Student: The target is a bacterial YgjP-like metallopeptidase domain-containing protein: MLPFGRRALRRWFKKRAAEKIIPRAERFAQSLGVKYNQIQMTDSKFRWGSCSTKDNLNLNWRLIKAPVFVIDYIIVHELTHLIEGNHTPRFWNIVHAQVANMDKAKKWLKENGQLLLSDL

The starting minibinder is: MKKKKEKEIEEFERAFKRFSRKFYRQIRRYYRKMKKRGDPTKEDMEEILHLLRLLKEAEEYYREVIEKAKAQ

Here is the predicted structure of the unmutated complex.
């Protein structure tokens, strides 16, 4: 079992991340014309987000340390799975229409993402 | 028991200090990149201030947690 202090801080960070990320996800979902079941803040060391078959969005709390265009990219990426399940050309066209800086966000994550995932 | 808890507290203190330092440096780097490209907008500055406030709140919560842990 993790020390009480580390678990408390992770819970605190997840709460702050939800407060920033959920309203943005709601606005993008409305723009895309999709509905998700729920959003959960995660502490994965391996991925920034996922979309389950029950339409649950799992988003890493560490995203709050990234620039907004990166946060928006991850949100839209996971929401787009509600429309197109695979990373087809249609999938990427939908994402690019919502996030003009898609390629910049992908490059940013490649260069900086591992450091953010390895932290507290 | 007491010795093990003190060691865990020290490890946590080191981990949080490293996190705080890295996060602060990232915020500063983000700000410097904005300045290099021209004057930041009001929205850009609000983002920087929001991140600094988040860091300050995290440090305040961290101190609260640590003080409770040390007061057995």
């Amino acid at each position: 079992m993790l020390p009480f202090g580390r678990r408390a801080l992770r819970r605190w960070f997840k709460k702050r991340a939800a407060e920033k990320i959920i309203p943005r996800a709601e606005r993008f979902a409305q723009s895309l014309g999709v509905k998700y079941n729920q959003i959960q803040m995660t502490d994965s060391k391996f991925r920034w987000g996922s979309c389950s078959t029950k339409d649950n969005l799992n988003l890493n709390w560490r995203l709050i340390k990234a620039p907004v265009f990166v946060i928006d990219y991850i949100i839209v990426h996971e929401l787009t799975h509600l429309i197109e399940g695979n990373h087809t050309p249609r999938f990427w066209n939908i994402v690019h229409a919502q996030v003009a800086n898609m390629d910049k966000a992908k490059k940013w994550l490649k260069e900086n993402g591992q450091l953010l995932l390895s932290d507290l | 028991m007491k010795k093990k808890k003190e060691k865990e507290i020290e490890e946590f203190e080191r981990a949080f200090k490293r996190f705080s330092r890295k996060f602060y440096r990232q915020i500063r780097r983000y700000y410097r990149k904005m300045k290099k490209r021209g004057d930041p907008t009001k929205e850009d500055m609000e983002e920087i201030l929001h991140l600094l406030r988040l860091l300050k709140e995290a440090e305040e919560y961290y101190r609260e947690v640590i003080e409770k842990a040390k007061a057995q």

Tutor: All the structures and binding effects here come from computation, not measurement.

Student: The first mutant has K5F, F23R and V65M. Binder K5 has no steady contact, F23 rests against target K65, and V65 against target F4. What happens?

Tutor: Predicted binding is about unchanged, so the starting design stays. The pose shifts, with F5 and M65 both meeting target F4. R23 still lies against target K65, though their positive charges are now close. Gains and losses may cancel.

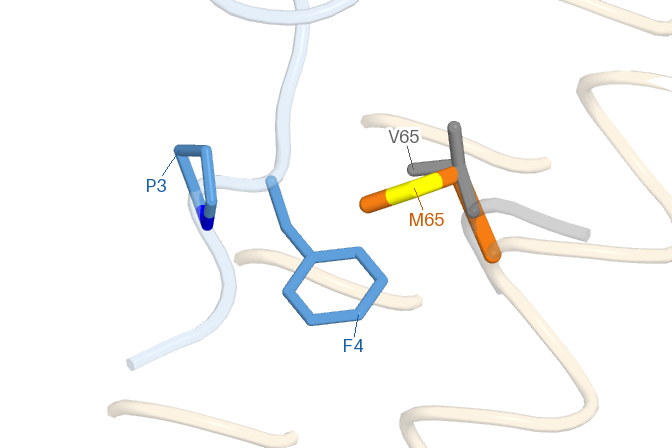
V65M near target P3 and F4, with the old side chain gray, the new one orange and target residues blue. The close-ups each come from a single predicted structure, whose polar contacts are dashed; only those that persist from model to model count as bonds in the text.

Student: What about L54Y? That leucine, on the binder's second helix, sits against target W12, R16 and I64.

Tutor: This mutant is expected to be a weaker binder. Of those partners, tyrosine keeps only I64. Its long, flat ring probably fits this spot less well than a branched leucine.

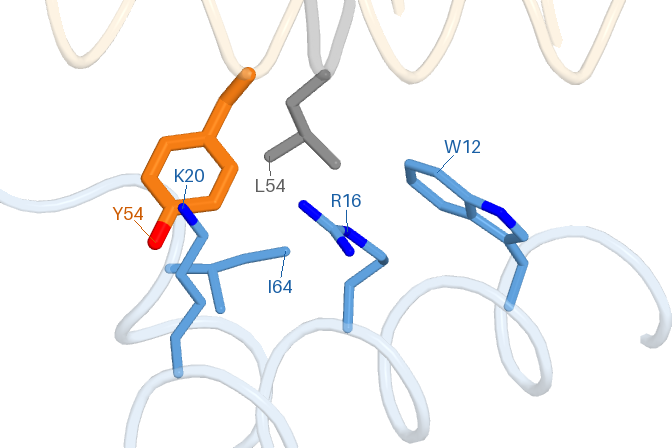
L54Y with target W12, R16, K20 and I64.

Student: And L54G, removing that side chain altogether?

Tutor: It is predicted to impair binding. Glycine only grazes target K20, and binder E57 loses its contact with target W12. Glycine likely leaves a hollow and also makes helices less stable. We keep L54.

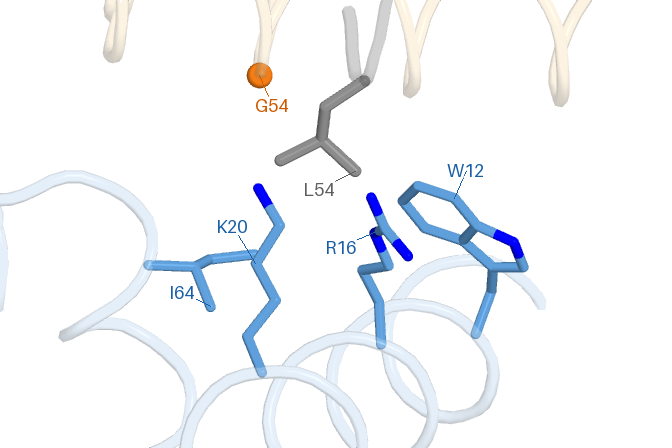
L54G with target W12, R16, K20 and I64.

Student: Next are E8N and A15S. Binder E8 has no lasting partner, and A15 just brushes target R6.

Tutor: The score is about level, and neither is kept. N8 reaches target F4 and S15 hydrogen-bonds to target R6. An exposed hydrogen bond may add little, since water already offers one.

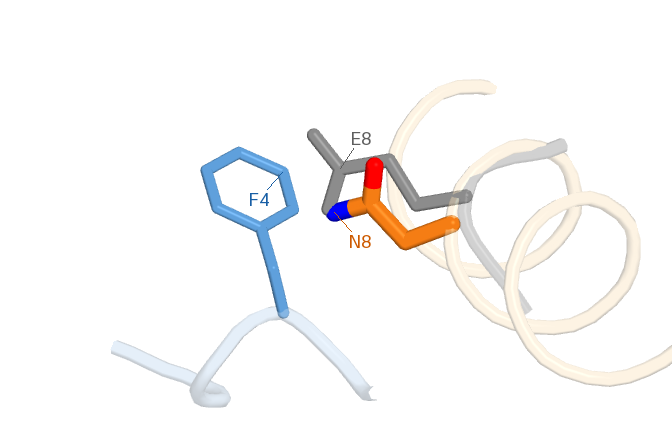
E8N beside target F4.

Student: What of F23Q with Y62V? Binder F23 leans on target K65, and Y62 on target L9.

Tutor: No real change in binding is predicted, so the start remains the best design so far. Both new residues make only faint contact, while binder Y30 moves from target P67 to W108 and N112. Either the original rings contribute little or that rearrangement compensates.

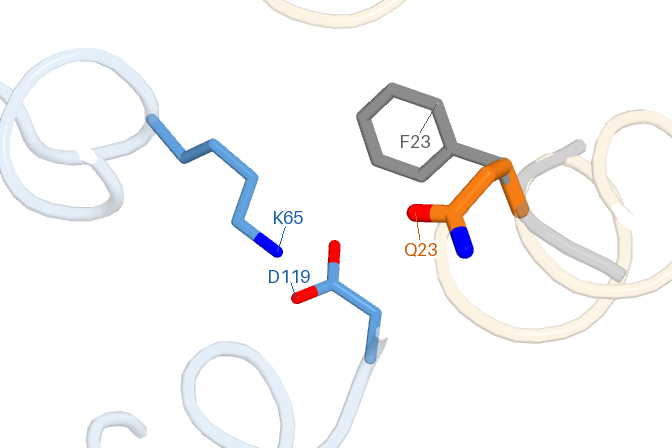
F23Q with target K65 and D119.

Student: Now K5A, Y30F and Y61F. Binder K5 is free, Y30 touches target P67, and Y61 lies across target A8, L9 and W12.

Tutor: This one ties with the start, roughly, and is set aside. In a shifted pose, A5 remains free, F30 meets target W108 and N112, and F61 holds on to L9 and W12. Neither tyrosine hydroxyl seems essential.

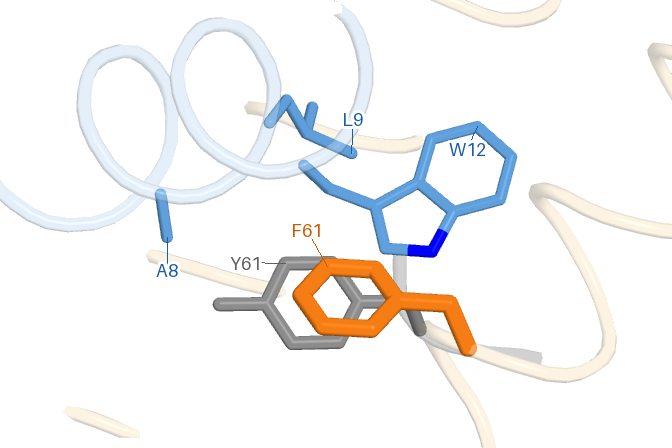
Y61F with target A8, L9 and W12.

Student: How about E11R, F23L and R37V? Binder E11 has no regular contact, F23 meets target K65, and R37 is near the like-charged target K104.

Tutor: The mutant is inferior by the score. Its placement on the target is too uncertain to read contacts from, so I can't say which substitution is responsible.

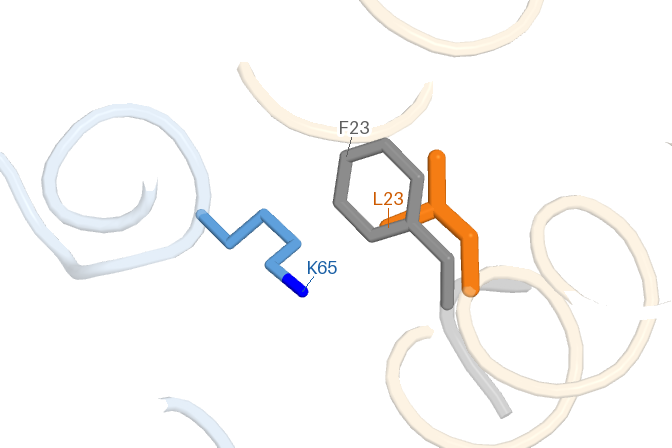
F23L beside target K65.

Student: Then F19I with L54M? Binder F19 contacts target F13 and L120, and L54 has its target partners W12, R16 and I64.

Tutor: A much weaker binder is expected, with no reliable pose. Both replacements are hydrophobic, which suggests that shape matters as well as greasiness, though their effects can't be separated.

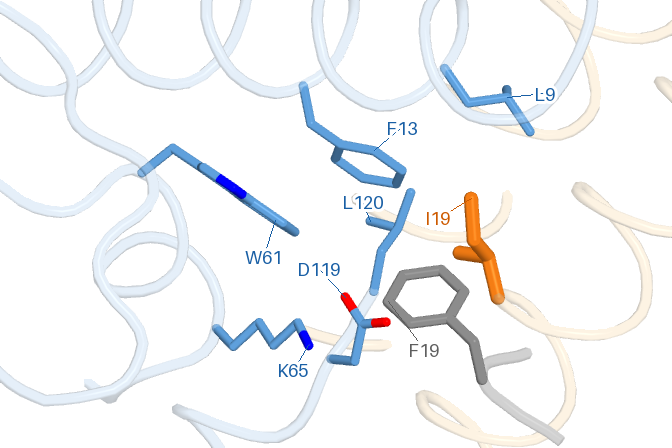
F19I with target L9, F13, K65, D119 and L120.

Student: What about K22Q and Y61E? Binder K22 forms a salt bridge with target D119, and Y61 covers target A8, L9 and W12.

Tutor: They are predicted to impair binding severely, and the binder can't be placed with confidence. Glutamine gives up the charge pairing, while glutamate brings a charge to a nonpolar patch. Either could be costly.

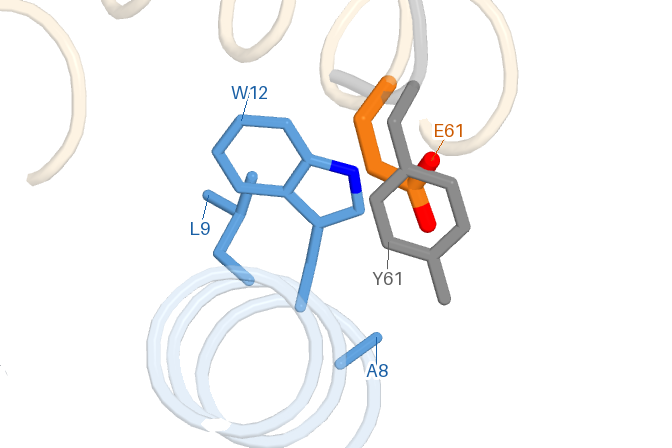
Y61E with target A8, L9 and W12.

Student: Next come F23D, Y30L and E57M. Binder F23 touches target K65 and Y30 target P67, while E57 lies against target W12 and pairs with R16.

Tutor: By the score this is far inferior, and its pose is uncertain. Methionine cannot make the salt bridge, which is a plausible cause, but the other substitutions may contribute.

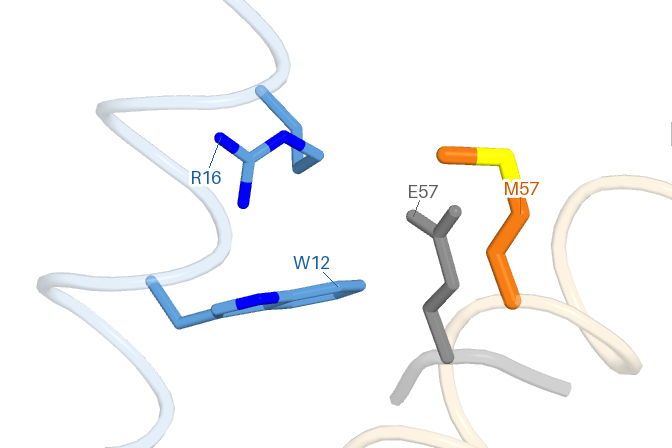
E57M with target W12 and R16.

Student: And E57I alone, at that same spot by target W12 and R16?

Tutor: It is expected to be a far weaker binder, again without a trustworthy pose. This isolates position 57. Glutamate probably suits it because its carbon stem can lie against the tryptophan while its charged tip meets the arginine. Isoleucine offers only the nonpolar part.

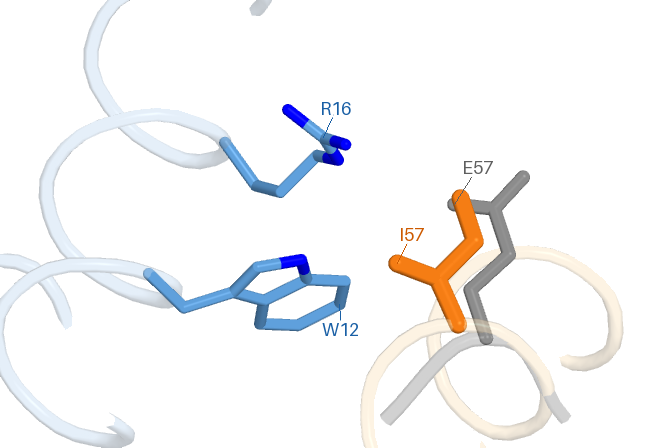
E57I laid onto the earlier pose, with target W12 and R16.

Student: What do L51A and A58E do? Binder L51 skims target I64, and A58 nestles against target W12 and F13.

Tutor: Together they are predicted to impair binding, and no dependable pose emerges. Glutamate may be too large and polar beside those rings, although trimming L51 could matter too. The start is still the best design so far.

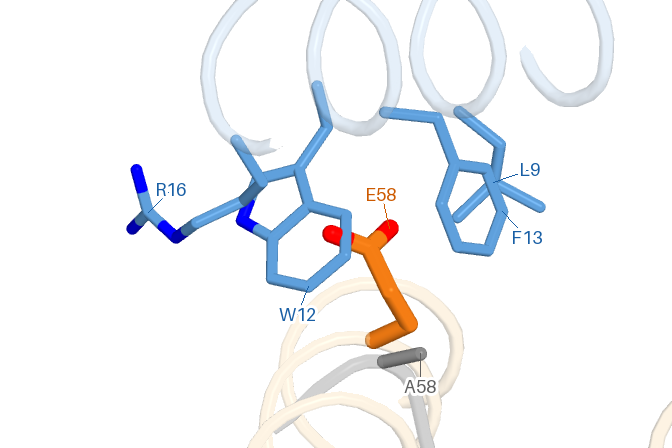
A58E laid onto the earlier pose, with target L9, W12, F13 and R16.

Student: Now A15V, where the binder's alanine only just reaches target R6?

Tutor: This is expected to be a stronger binder, and it becomes the best design so far. Valine settles against R6, probably along the arginine's carbon chain. The earlier serine mutant made a hydrogen bond here without a net gain, so nonpolar bulk seems more useful.

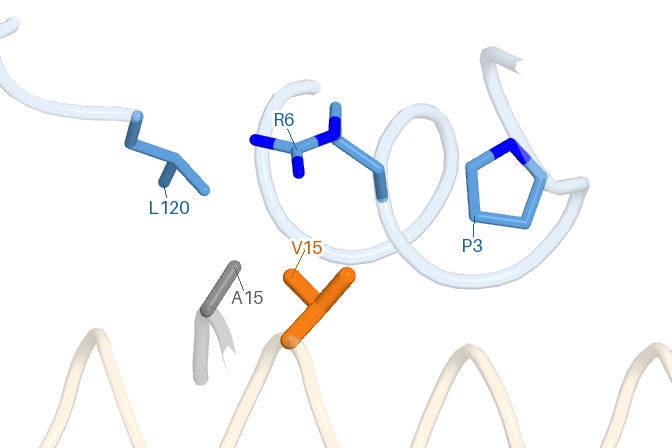
A15V with target P3, R6 and L120.

Student: With V15 in place, what about F12Y and Q26Y? Binder F12 rests on target G5, and Q26 lightly touches target K65, L115, L116 and D119.

Tutor: The pair is inferior by the score and is dropped. Y12 meets target F4, G5 and A8, and Y26 touches target L116 and hydrogen-bonds to the K65 backbone. Binder Y61 loses target L9, however, so the added bulk may disturb existing packing.

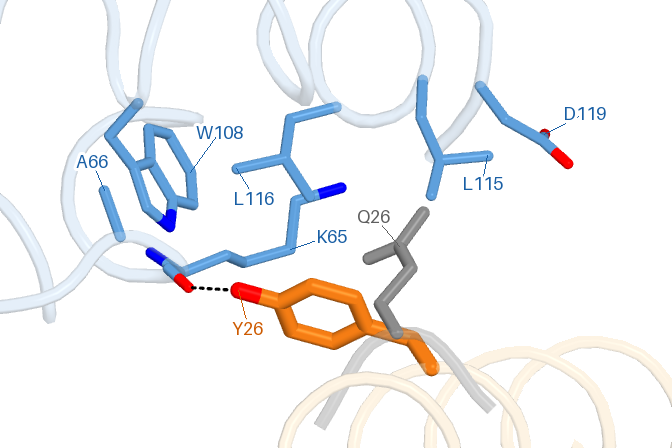
Q26Y with target K65, A66, W108, L115, L116 and D119.

Student: Then L54A, E57D and Y61E? Binder L54 now contacts target W12, F13 and I64, E57 contacts W12 and R16, and Y61 contacts L9 and W12.

Tutor: Predicted binding falls sharply, leaving no credible pose. All of these positions border target W12, so the mutant likely strips away much of its cover. Aspartate keeps the charge with a shorter reach, but its own effect is unknown.

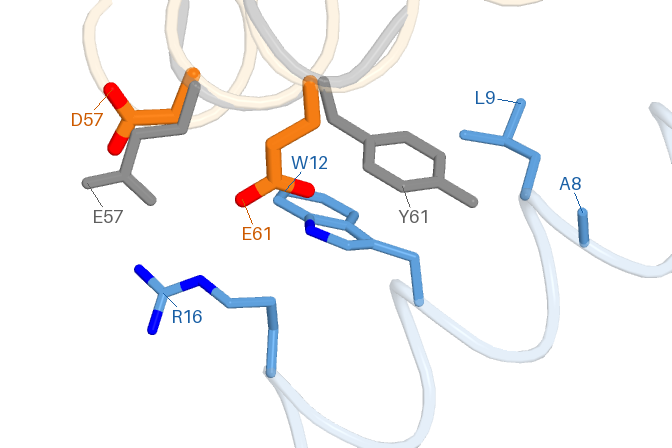
Y61E and E57D laid onto the earlier pose, with target A8, L9, W12 and R16.

Student: What about R28A, E47N and Y61F? Binder R28 has no steady partner, E47 touches target P67, and Y61 touches target L9 and W12.

Tutor: They are predicted to improve binding, and all carry forward. N47 keeps P67 and hydrogen-bonds to the backbone of target V68 and F69. F61 spans target A8, L9 and W12, while A28 stays out of contact. Asparagine's amide suits backbone bonding, and alanine favors a helix. Credit is uncertain, though: E47 makes similar bonds in some earlier mutants, and Y61F also appears in one that ties.

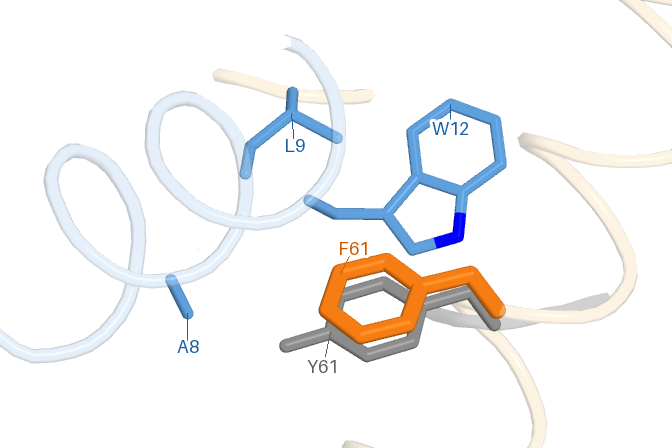
Y61F with target A8, L9 and W12.

Student: Next are E8Q and L51M. Binder E8 is still unpartnered, and L51 now lies against target A66 and P67.

Tutor: This mutant is superior by the score and becomes the best design so far. Q8 grazes target F4, M51 rests on P67, and binder Q26 gains target W108. Flexible methionine may let the helices settle better, but these small contact changes don't clearly explain the gain.

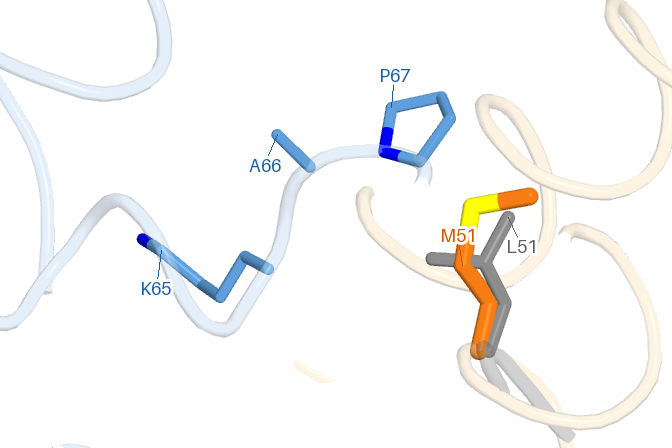
L51M with target K65, A66 and P67.

Student: And F23Y with K70R? Binder F23 still leans on target K65, and K70 has no stable contact.

Tutor: Expected binding hardly moves, so neither is adopted. R70 stays free. Y23 adds a hydrogen bond to the K65 backbone, but binder Q26 loses its own bond there, along with its contact to target W108. It looks like an even trade.

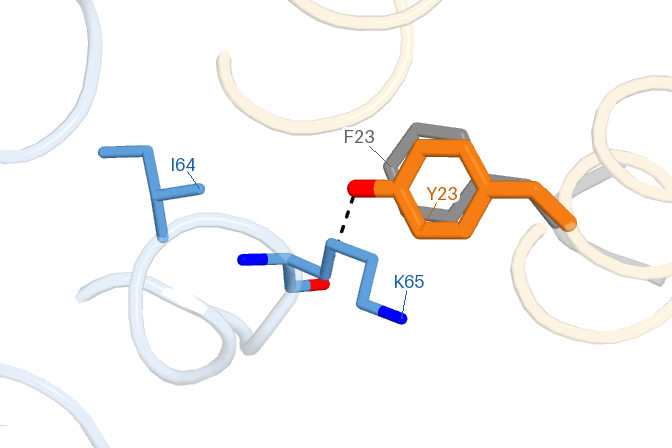
F23Y with target I64 and K65.

Student: What about E11D, K17N and H50Y? Binder E11 and K17 lack steady partners. H50 hydrogen-bonds to the backbone of target I64 and A66, and lies against I64, V68 and I71.

Tutor: A weaker binder is expected, so these are left out. D11 brushes target P3 and N17 stays free. Y50 keeps I64 and V68 and reaches target K20, but gives up A66 and I71. Binder N47 also loses its bond to target F69, and M51 its contact with P67. The larger ring may disrupt this cluster, though aspartate and asparagine could also weaken the first helix.

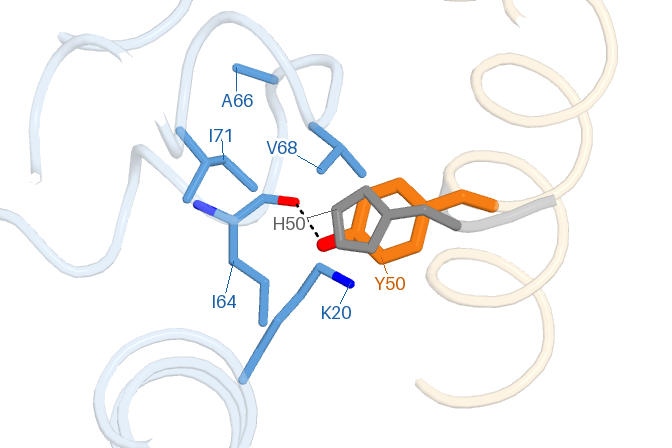
H50Y with target K20, I64, A66, V68 and I71.

Student: Which design is best overall?

Tutor: The one with E8Q, A15V, R28A, E47N, L51M and Y61F. It is far superior to the start by the score, and its interface is predicted with confidence: MKKKKEKQIEEFERVFKRFSRKFYRQIARYYRKMKKRGDPTKEDMENILHMLRLLKEAEEFYREVIEKAKAQ

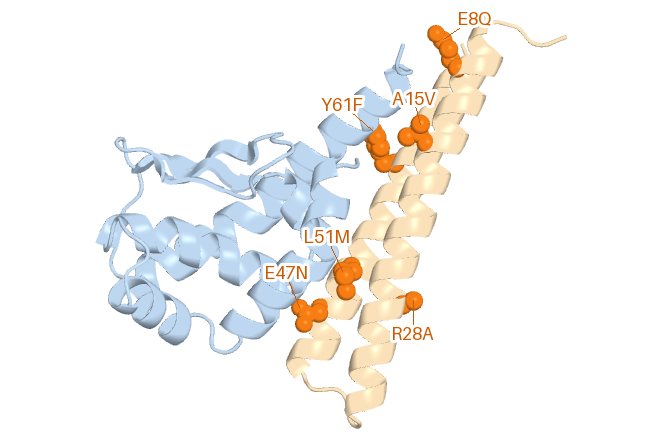
The whole final complex, with the target pale blue, the binder pale orange and side chains that differ from the start as orange spheres.

Student: So what does this target want from a binder?

Tutor: The predictions favor close nonpolar cover for the target helix bearing L9, W12 and F13. The binder supplies leucine at 54, a small alanine at 58 and aromatic rings at 12, 16, 19 and 61. Glutamate at 57 pairs with target R16, and valine at 15 rests against target R6. The clearest evidence is for 15, 54 and 57, where substitutions appear alone.

Around target I64 to F69, the predictions favor compact polar side chains that reach the backbone, as binder N47 and H50 do, with M51 against target P67. At the rim, binder R18 and K22 pair with target D119, and K33 with target E111. Binder position 23 is more forgiving, since mutants with arginine, glutamine or tyrosine there hold level.

The predictions argue against glycine or tyrosine at 54 and against replacing the acid at 57 with a hydrophobic residue. Less certainly, because the evidence comes from combined substitutions, they disfavor glutamate at 58 or 61 and a bulkier ring at 50.